Edits to a minibinder against a DUF814 domain-containing protein

The target was a DUF814 domain-containing protein from the TACK group.

Target sequence: MTRAITEDLLDIRGRSRKRQLELARNLGISSFLQPAGGCILTDPAFARRFNDMRKYNPDFTLKDFLLLKLGRHFRLENDCKIVIGRNENENRKIIELIGGDDIIFNVVGLKGPIGVYLGVLKEDYLKKAASIIASYSKVPRGEKAKVRYWSKNGFDELIEAEPFSREEAQKYIIK

Starting minibinder, 64 residues: PPYDAAELEELLRGFPSPSDRQLAREVYRRIRRRRPDLSSREIVEQVEPLMSNPELLYAFFFNQ

Predicted complex (target, then binder):
């Protein structure tokens, strides 16, 4: 029997929020305790990413869960997800979360976002991921970008790809 | 360490997904570290509501 049944038992109409606040207080979760409800605002993007992760990666790890509030999240295929940092702070936090076998990718020779590649290794997936991260980098229009895929444990591949338009890349954002 | 493993293992049997069990175990470990005054039963009672609320669960791990 799953603990999902607990959700029905705990969500008693408008009293669910009061119970959540009591739990946060008891556990010292200060970021959840803002009294006006402002800092406890539901993040719809987090909810969509969480649902997507559970659907397509039911064997997710703590690292996968902690990534859900970092960066832009793209679903390329059922078995391919990528996460691309939005700024230097997020890039740094992503690097701190990944393990030795995790695959990172970025455009070579340009300052820009760091990506995490969470997919099976297929050439067309890697090219699509490269086109997406290049679209968030300063790659001139019509030019190919060199995108490096690497891991701490020695994976190291170079893929060339033309950047997508932002509109095309946005079609893959998890909704 | 005391033999509170039985209560934790009974809790974990209620989560059929290995990922949910991993998260629940990590929640249990972190609560025990921060609240060594709580019994295993008291800790387990807090794990279930956290696992049912992903935003609160994220905030719990973020505060660590």

All structures and outcomes here were computed, and none was measured in an experiment.

The first mutant was S17A+R30K. Binder S17, in a loop, only grazed target P58, and R30 in helix 2 only grazed target L62. Predicted affinity fell sharply, so the starting design remained the parent, the design on which further edits were made. Neither new residue held a steady contact, and binder L23 lost its packing against target L62. Such small contact changes did not readily explain so large a drop, and neither edit could be singled out.

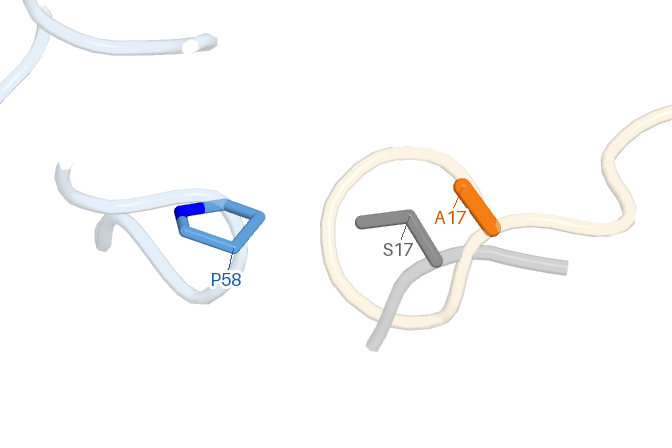
Binder edit S17A beside target P58, with the old side chain in gray, the new one in orange and the target in blue. Only one of the repeated predictions is pictured each time, with dashes for its possible hydrogen bonds; the text counts only contacts that most of the models share.

D20M+P54I replaced binder D20 in helix 2, which formed a salt bridge with target R54, and P54 in helix 4, which rested against target F46 and F50. The mutant came out ahead in the prediction and became the parent. M20 gave up the salt bridge and lay against target F60, while I54 kept both phenylalanines and added target A47. Binder L50 lost contact with target L27. More nonpolar surface against this aromatic patch probably outweighed the losses, though the share of each edit was unknown.

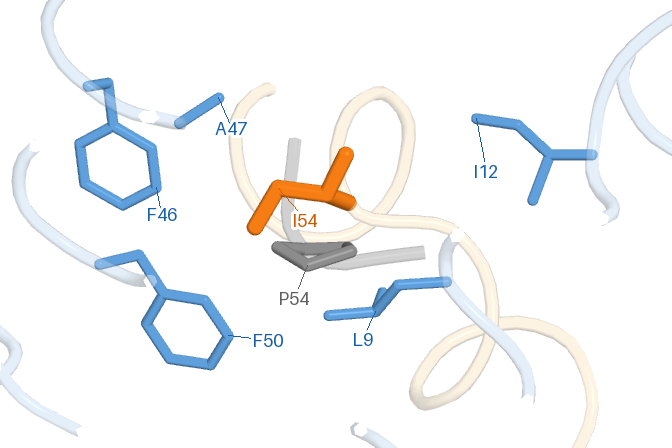
Binder edit P54I with target L9, I12, F46, A47 and F50.

E10P changed a helix 1 residue that made only glancing contact with target M1. Predicted binding was essentially unchanged, and the edit was not kept. P10 had no stable contact with the target. Proline usually disturbs a helix, so the tolerance suggested that this part of helix 1 mattered little to the modelled interface.

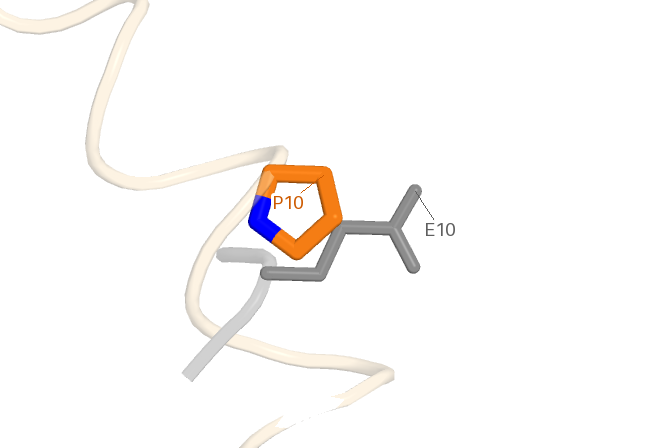
Binder edit E10P, with no target residue near enough to be drawn.

In E26K+F61N, the old E26 in helix 2 had touched target L62, and F61 in helix 4 had sat against target F65 and L66. Predicted binding was greatly reduced, and the parent stayed. The mutant could not be placed reliably on the target, leaving no new contacts to interpret. A small polar amide would be a poor substitute for a ring among hydrophobic side chains, but the charge reversal at position 26 could also have contributed.

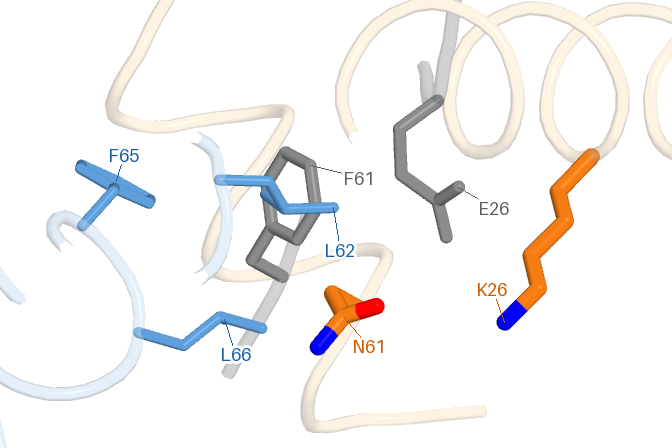
Binder edits F61N and E26K with target L62, F65 and L66.

Y58E altered a helix 4 tyrosine that lay against target F46 and K69. Predicted affinity rose, and the edit was carried forward with D20M and P54I. E58 still touched target F46, and it now met T42, accepted a hydrogen bond from the backbone of D43 and formed a salt bridge with K69. The backbone of binder Q64 also gained a hydrogen bond to target S30. Glutamate seemed to suit this mixed site because its methylenes could lie beside the ring while its carboxylate found polar partners.

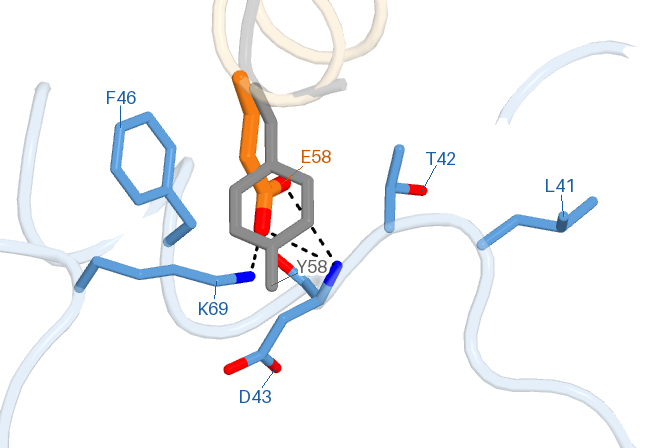
Binder edit Y58E with target L41, T42, D43, F46 and K69.

Q46D+L56A shortened two binder side chains. Q46 in helix 3 had touched target L23, and L56 in helix 4 had nestled among target Q20, L23, A24 and F32. The mutant came out about level with the parent in the prediction and was set aside. D46 still met target L23, whereas A56 reached only F32. Hydrogen bonds from binder R35 to the backbone of target N26 and from binder Q64 to target S30 disappeared. The contacts did not explain why these losses cost so little; the leucine may have been dispensable, or D46 may have compensated.

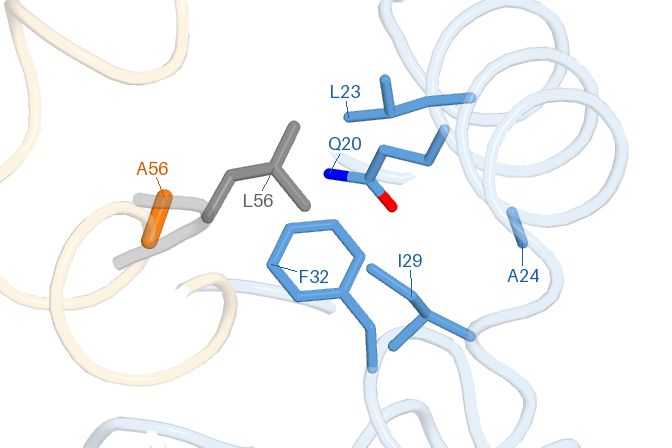
Binder edit L56A with target Q20, L23, A24, I29 and F32.

E58V replaced the glutamate that touched target T42 and F46, bonded to the D43 backbone and paired with K69. This mutant came out far behind in the prediction, so E58 stayed. V58 retained only the contact with target F46. The hydrogen bonds of binder R35 and Q64 were lost, while binder Q22 gained one to the backbone of target L62. With both tyrosine and valine faring worse than glutamate, the likely lesson was that touching F46 was not enough and that the carboxylate's polar bonds made the difference.

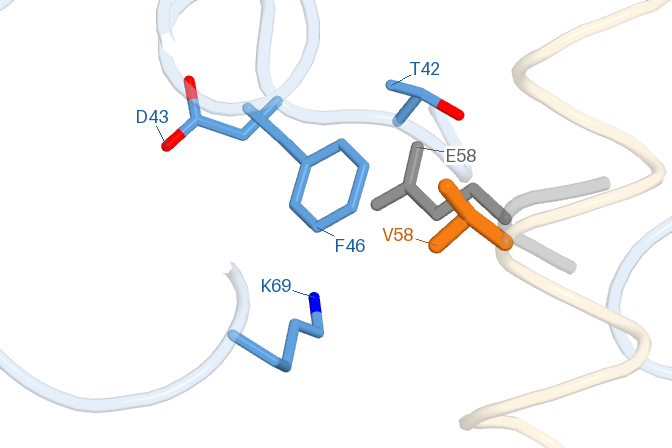
Binder edit E58V with target T42, D43, F46 and K69.

E55D removed a methylene from a helix 4 residue that leaned on target T42. Predicted affinity hardly moved, and the parent was retained. D55 touched the same threonine, suggesting that this contact did not depend on the exact reach of the acid.

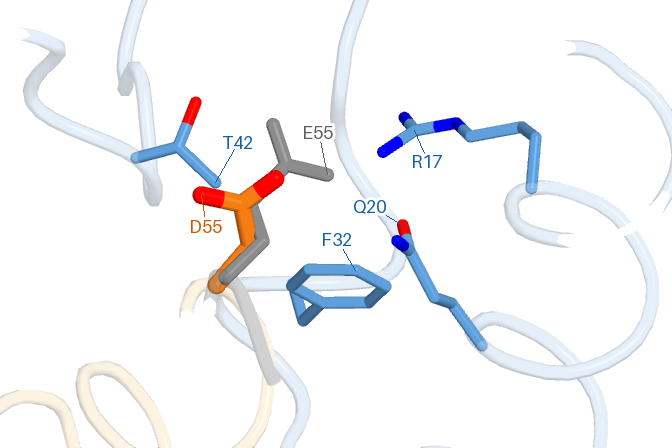
Binder edit E55D with target R17, Q20, F32 and T42.

F62H exchanged the ring of binder F62 in helix 4, which was surrounded by target F46, F65, L66 and K69. Predicted binding was reduced, and the edit was dropped. H62 left those neighbours and touched target L41 instead. Binder E58 lost its salt bridge with target K69, and binder F60 lost contact with target L27, although the backbone of binder F61 picked up a hydrogen bond to K69. The smaller, more polar imidazole probably fitted this hydrophobic cluster less well, with consequences for the nearby charge pair.

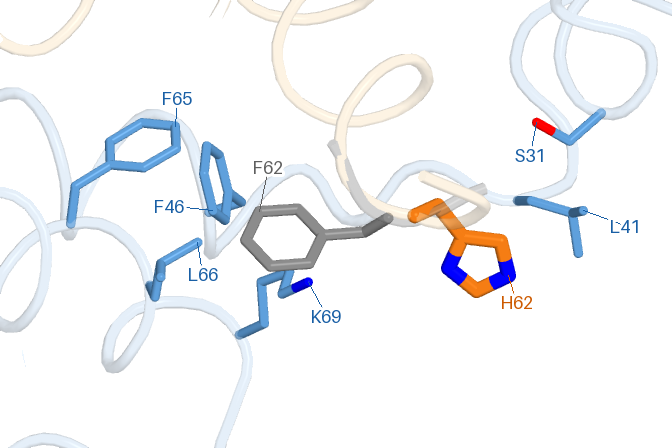
Binder edit F62H with target S31, L41, F46, F65, L66 and K69.

E26D+E55W changed two binder glutamates, E26 next to target L62 and E55 next to target T42. There was a large fall in predicted affinity, and neither edit was kept. D26 and W55 each held the same partner as before, and the hydrogen bond from binder Q64 to target S30 was lost. These contacts did not account for the size of the fall. Tryptophan may have been too bulky, or aspartate, a weaker helix former than glutamate, may have unsettled helix 2.

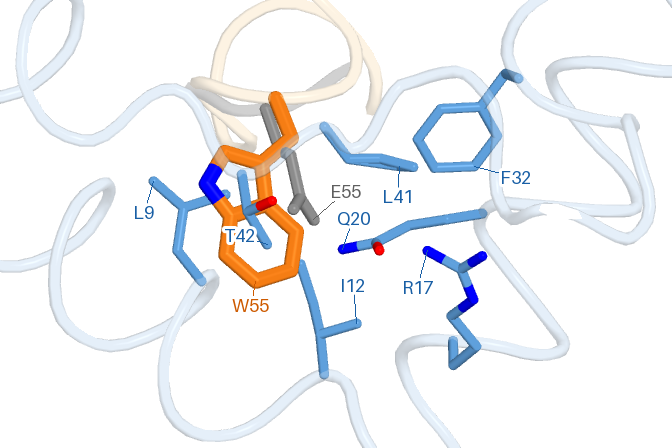
Binder edit E55W with target L9, I12, R17, Q20, F32, L41 and T42.

S19V lay near the start of helix 2, where binder S19 hydrogen-bonded to the backbone of target loop residues P58, D59 and F60 and pressed against D59 and F60. The prediction put the mutant far behind the parent, which was retained. No dependable bound arrangement emerged. Valine both removed the hydroxyl and added branched bulk, and the bulk seemed likely to crowd a position so close to the target's main chain.

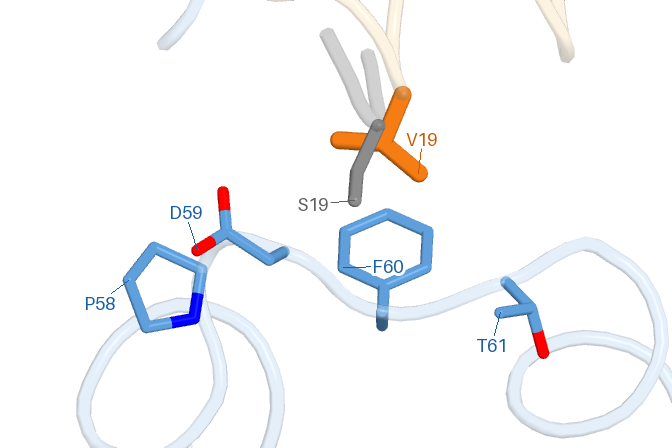
Binder edit S19V with target P58, D59, F60 and T61.

S19G removed that same serine side chain, and with it the hydroxyl facing target P58, D59 and F60. Predicted binding was improved, and this mutant became the parent. G19 made a main-chain hydrogen bond with the backbone of target P58. Its neighbours also gained contacts: binder S17 with target P58, binder P18 with target D59, and binder M20 with target R54. The order of glycine, then serine, then valine suggested that size mattered more than the hydroxyl, with the smallest residue letting the helix end settle against the loop.

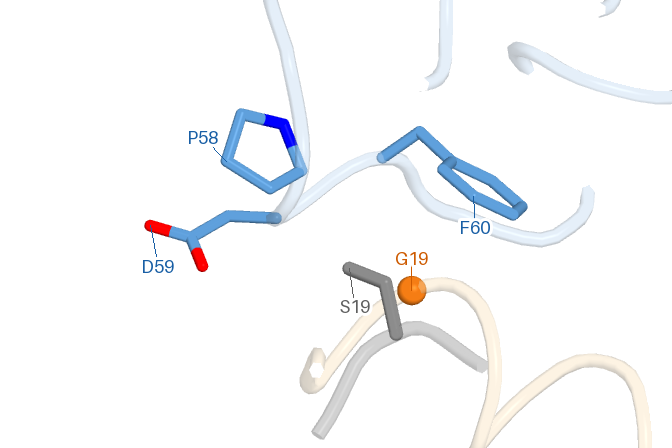
Binder edit S19G with target P58, D59 and F60.

L56Q+F62E made two edits in helix 4. Binder L56 had contacted target L23, A24 and F32, and binder F62 had contacted target F46, F65, L66 and K69. Predicted affinity fell steeply, and the parent stood. The binder shifted on the target, with Q56 hydrogen-bonding to target Q20 and touching L33, E62 forming a salt bridge with target K69, and binder F61 reaching target L62. The new polar bonds apparently did not repay the lost hydrophobic packing. The earlier F62H result cast suspicion on position 62, but this mutant could not separate the two edits.

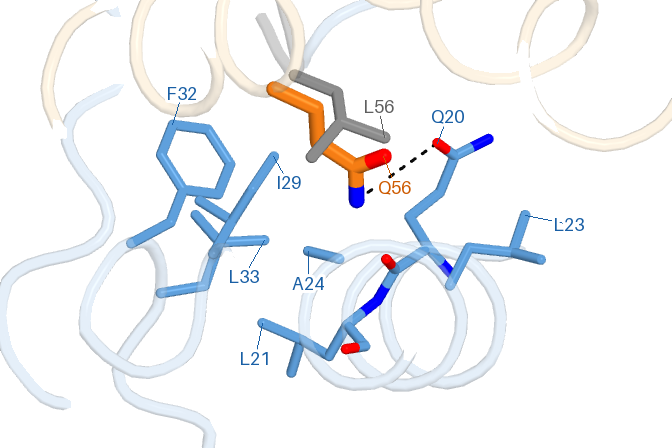
Binder edit L56Q with target Q20, L21, L23, A24, I29, F32 and L33.

N63D sat in the binder's C-terminal loop, where N63 used its backbone to hydrogen-bond to target S31. The edit left predicted binding about the same and was not carried forward. D63 touched target I29 and S31, bonded to the backbone of S30 and S31, and also bonded to the S30 side chain. The added bonds brought no clear gain, perhaps because at a flexible chain end they largely replaced bonds to water.

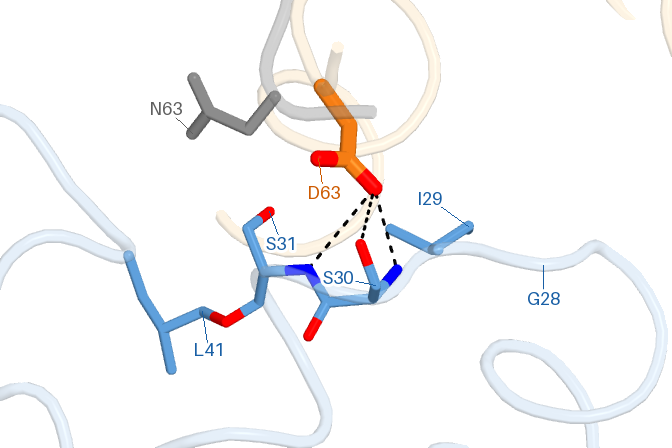
Binder edit N63D with target G28, I29, S30, S31 and L41.

E55Q took the charge off the binder glutamate resting on target T42. Mutant and parent came out roughly even in the prediction, so E55 remained. Q55 only brushed the threonine, which implied that neither the negative charge nor firm contact with T42 contributed much.

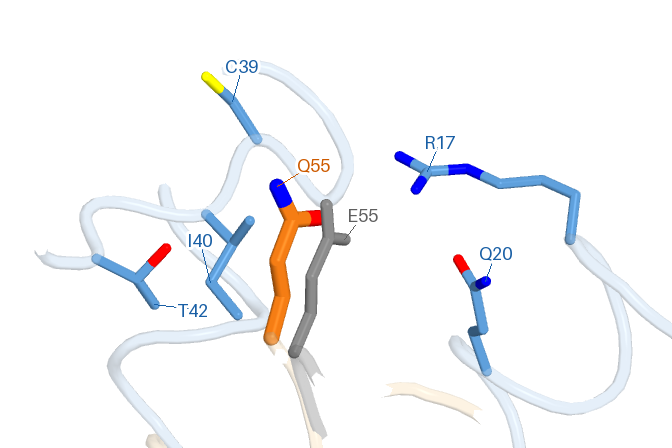
Binder edit E55Q with target R17, Q20, C39, I40 and T42.

P49L+E55R replaced binder P49 in helix 3, which was in faint contact with target R19 and L23, and reversed the charge of E55 beside target T42. Predicted affinity showed no clear change, and the parent was kept. L49 made fuller contact with target R19 and L23, and R55 still met T42, but binder L56 lost its contacts with target L23 and A24. Packing gained in one place may have been given back in another. The result also fitted the view that charge mattered little at position 55.

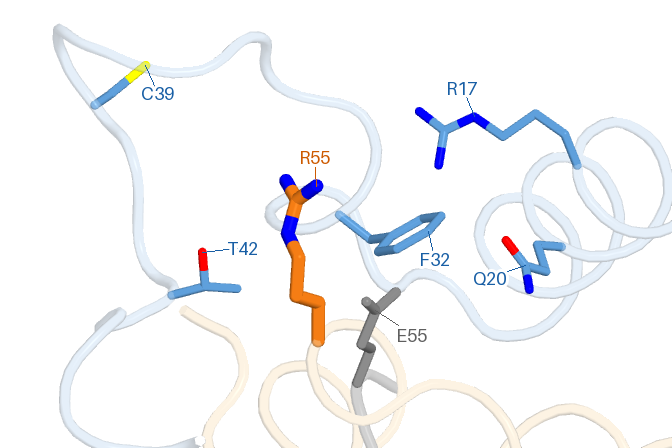
Binder edit E55R with target R17, Q20, F32, C39 and T42.

I31P changed a helix 2 isoleucine that lay against target L27. Predicted binding was strongly reduced, and the edit was discarded. P31 still touched L27. Binder Q22 gained contact with target L62, binder Q46 touched and hydrogen-bonded to target N26, and binder L56 lost target A24. These changes offered little explanation. More likely the proline, which lacks a backbone amide hydrogen, distorted a helix that carried much more of the interface than helix 1 did.

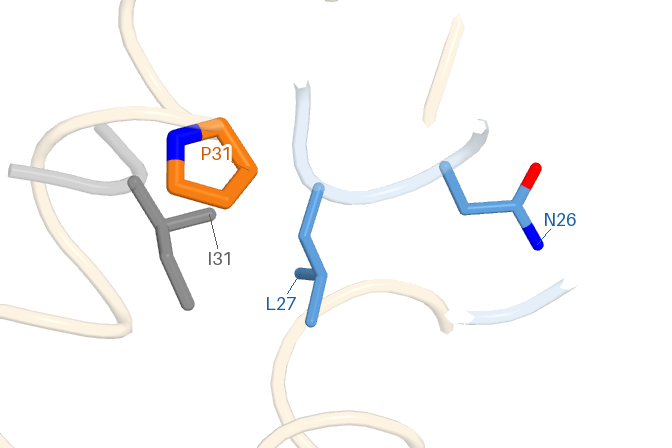
Binder edit I31P with target N26 and L27.

The best design overall was S19G+D20M+P54I+Y58E. It came out far ahead of the starting design in the prediction, and its interface was modelled with confidence.

Final sequence: PPYDAAELEELLRGFPSPGMRQLAREVYRRIRRRRPDLSSREIVEQVEPLMSNIELLEAFFFNQ

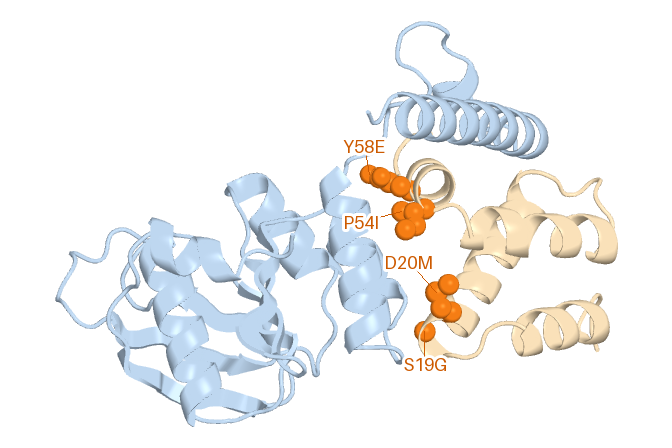
The whole final complex, with the target in pale blue, the binder in pale orange and the side chains that differ from the start as orange spheres.

The predictions favored a binder that covered the target's hydrophobic patch of F46, F50, F60, F65 and L66 with nonpolar side chains: M20 and L23 from helix 2, and I54, L57, F61 and F62 from helix 4. The evidence was most direct for phenylalanine at binder position 62, since positions 20, 54 and 61 were edited only in pairs and 23 and 57 not at all. Binder I31, L50, L56 and F60 covered a second patch around target L23, L27, I29 and F32, where alanine at position 56 was tolerated alongside Q46D.

At the edges of the main patch, the predictions favored glutamate at binder position 58, within reach of target K69, and glycine at position 19, against the target loop from P58 to F60. Binder position 55 accepted acidic, neutral polar and basic side chains, and extra hydrogen bonds at position 63 earned no clear benefit. The predictions argued against branched bulk at binder position 19, valine at 58, a more polar residue at 62 and proline at 31. S17A+R30K, E26K+F61N, E26D+E55W and L56Q+F62E were also strongly disfavored, each as a pair whose individual edits remained untested.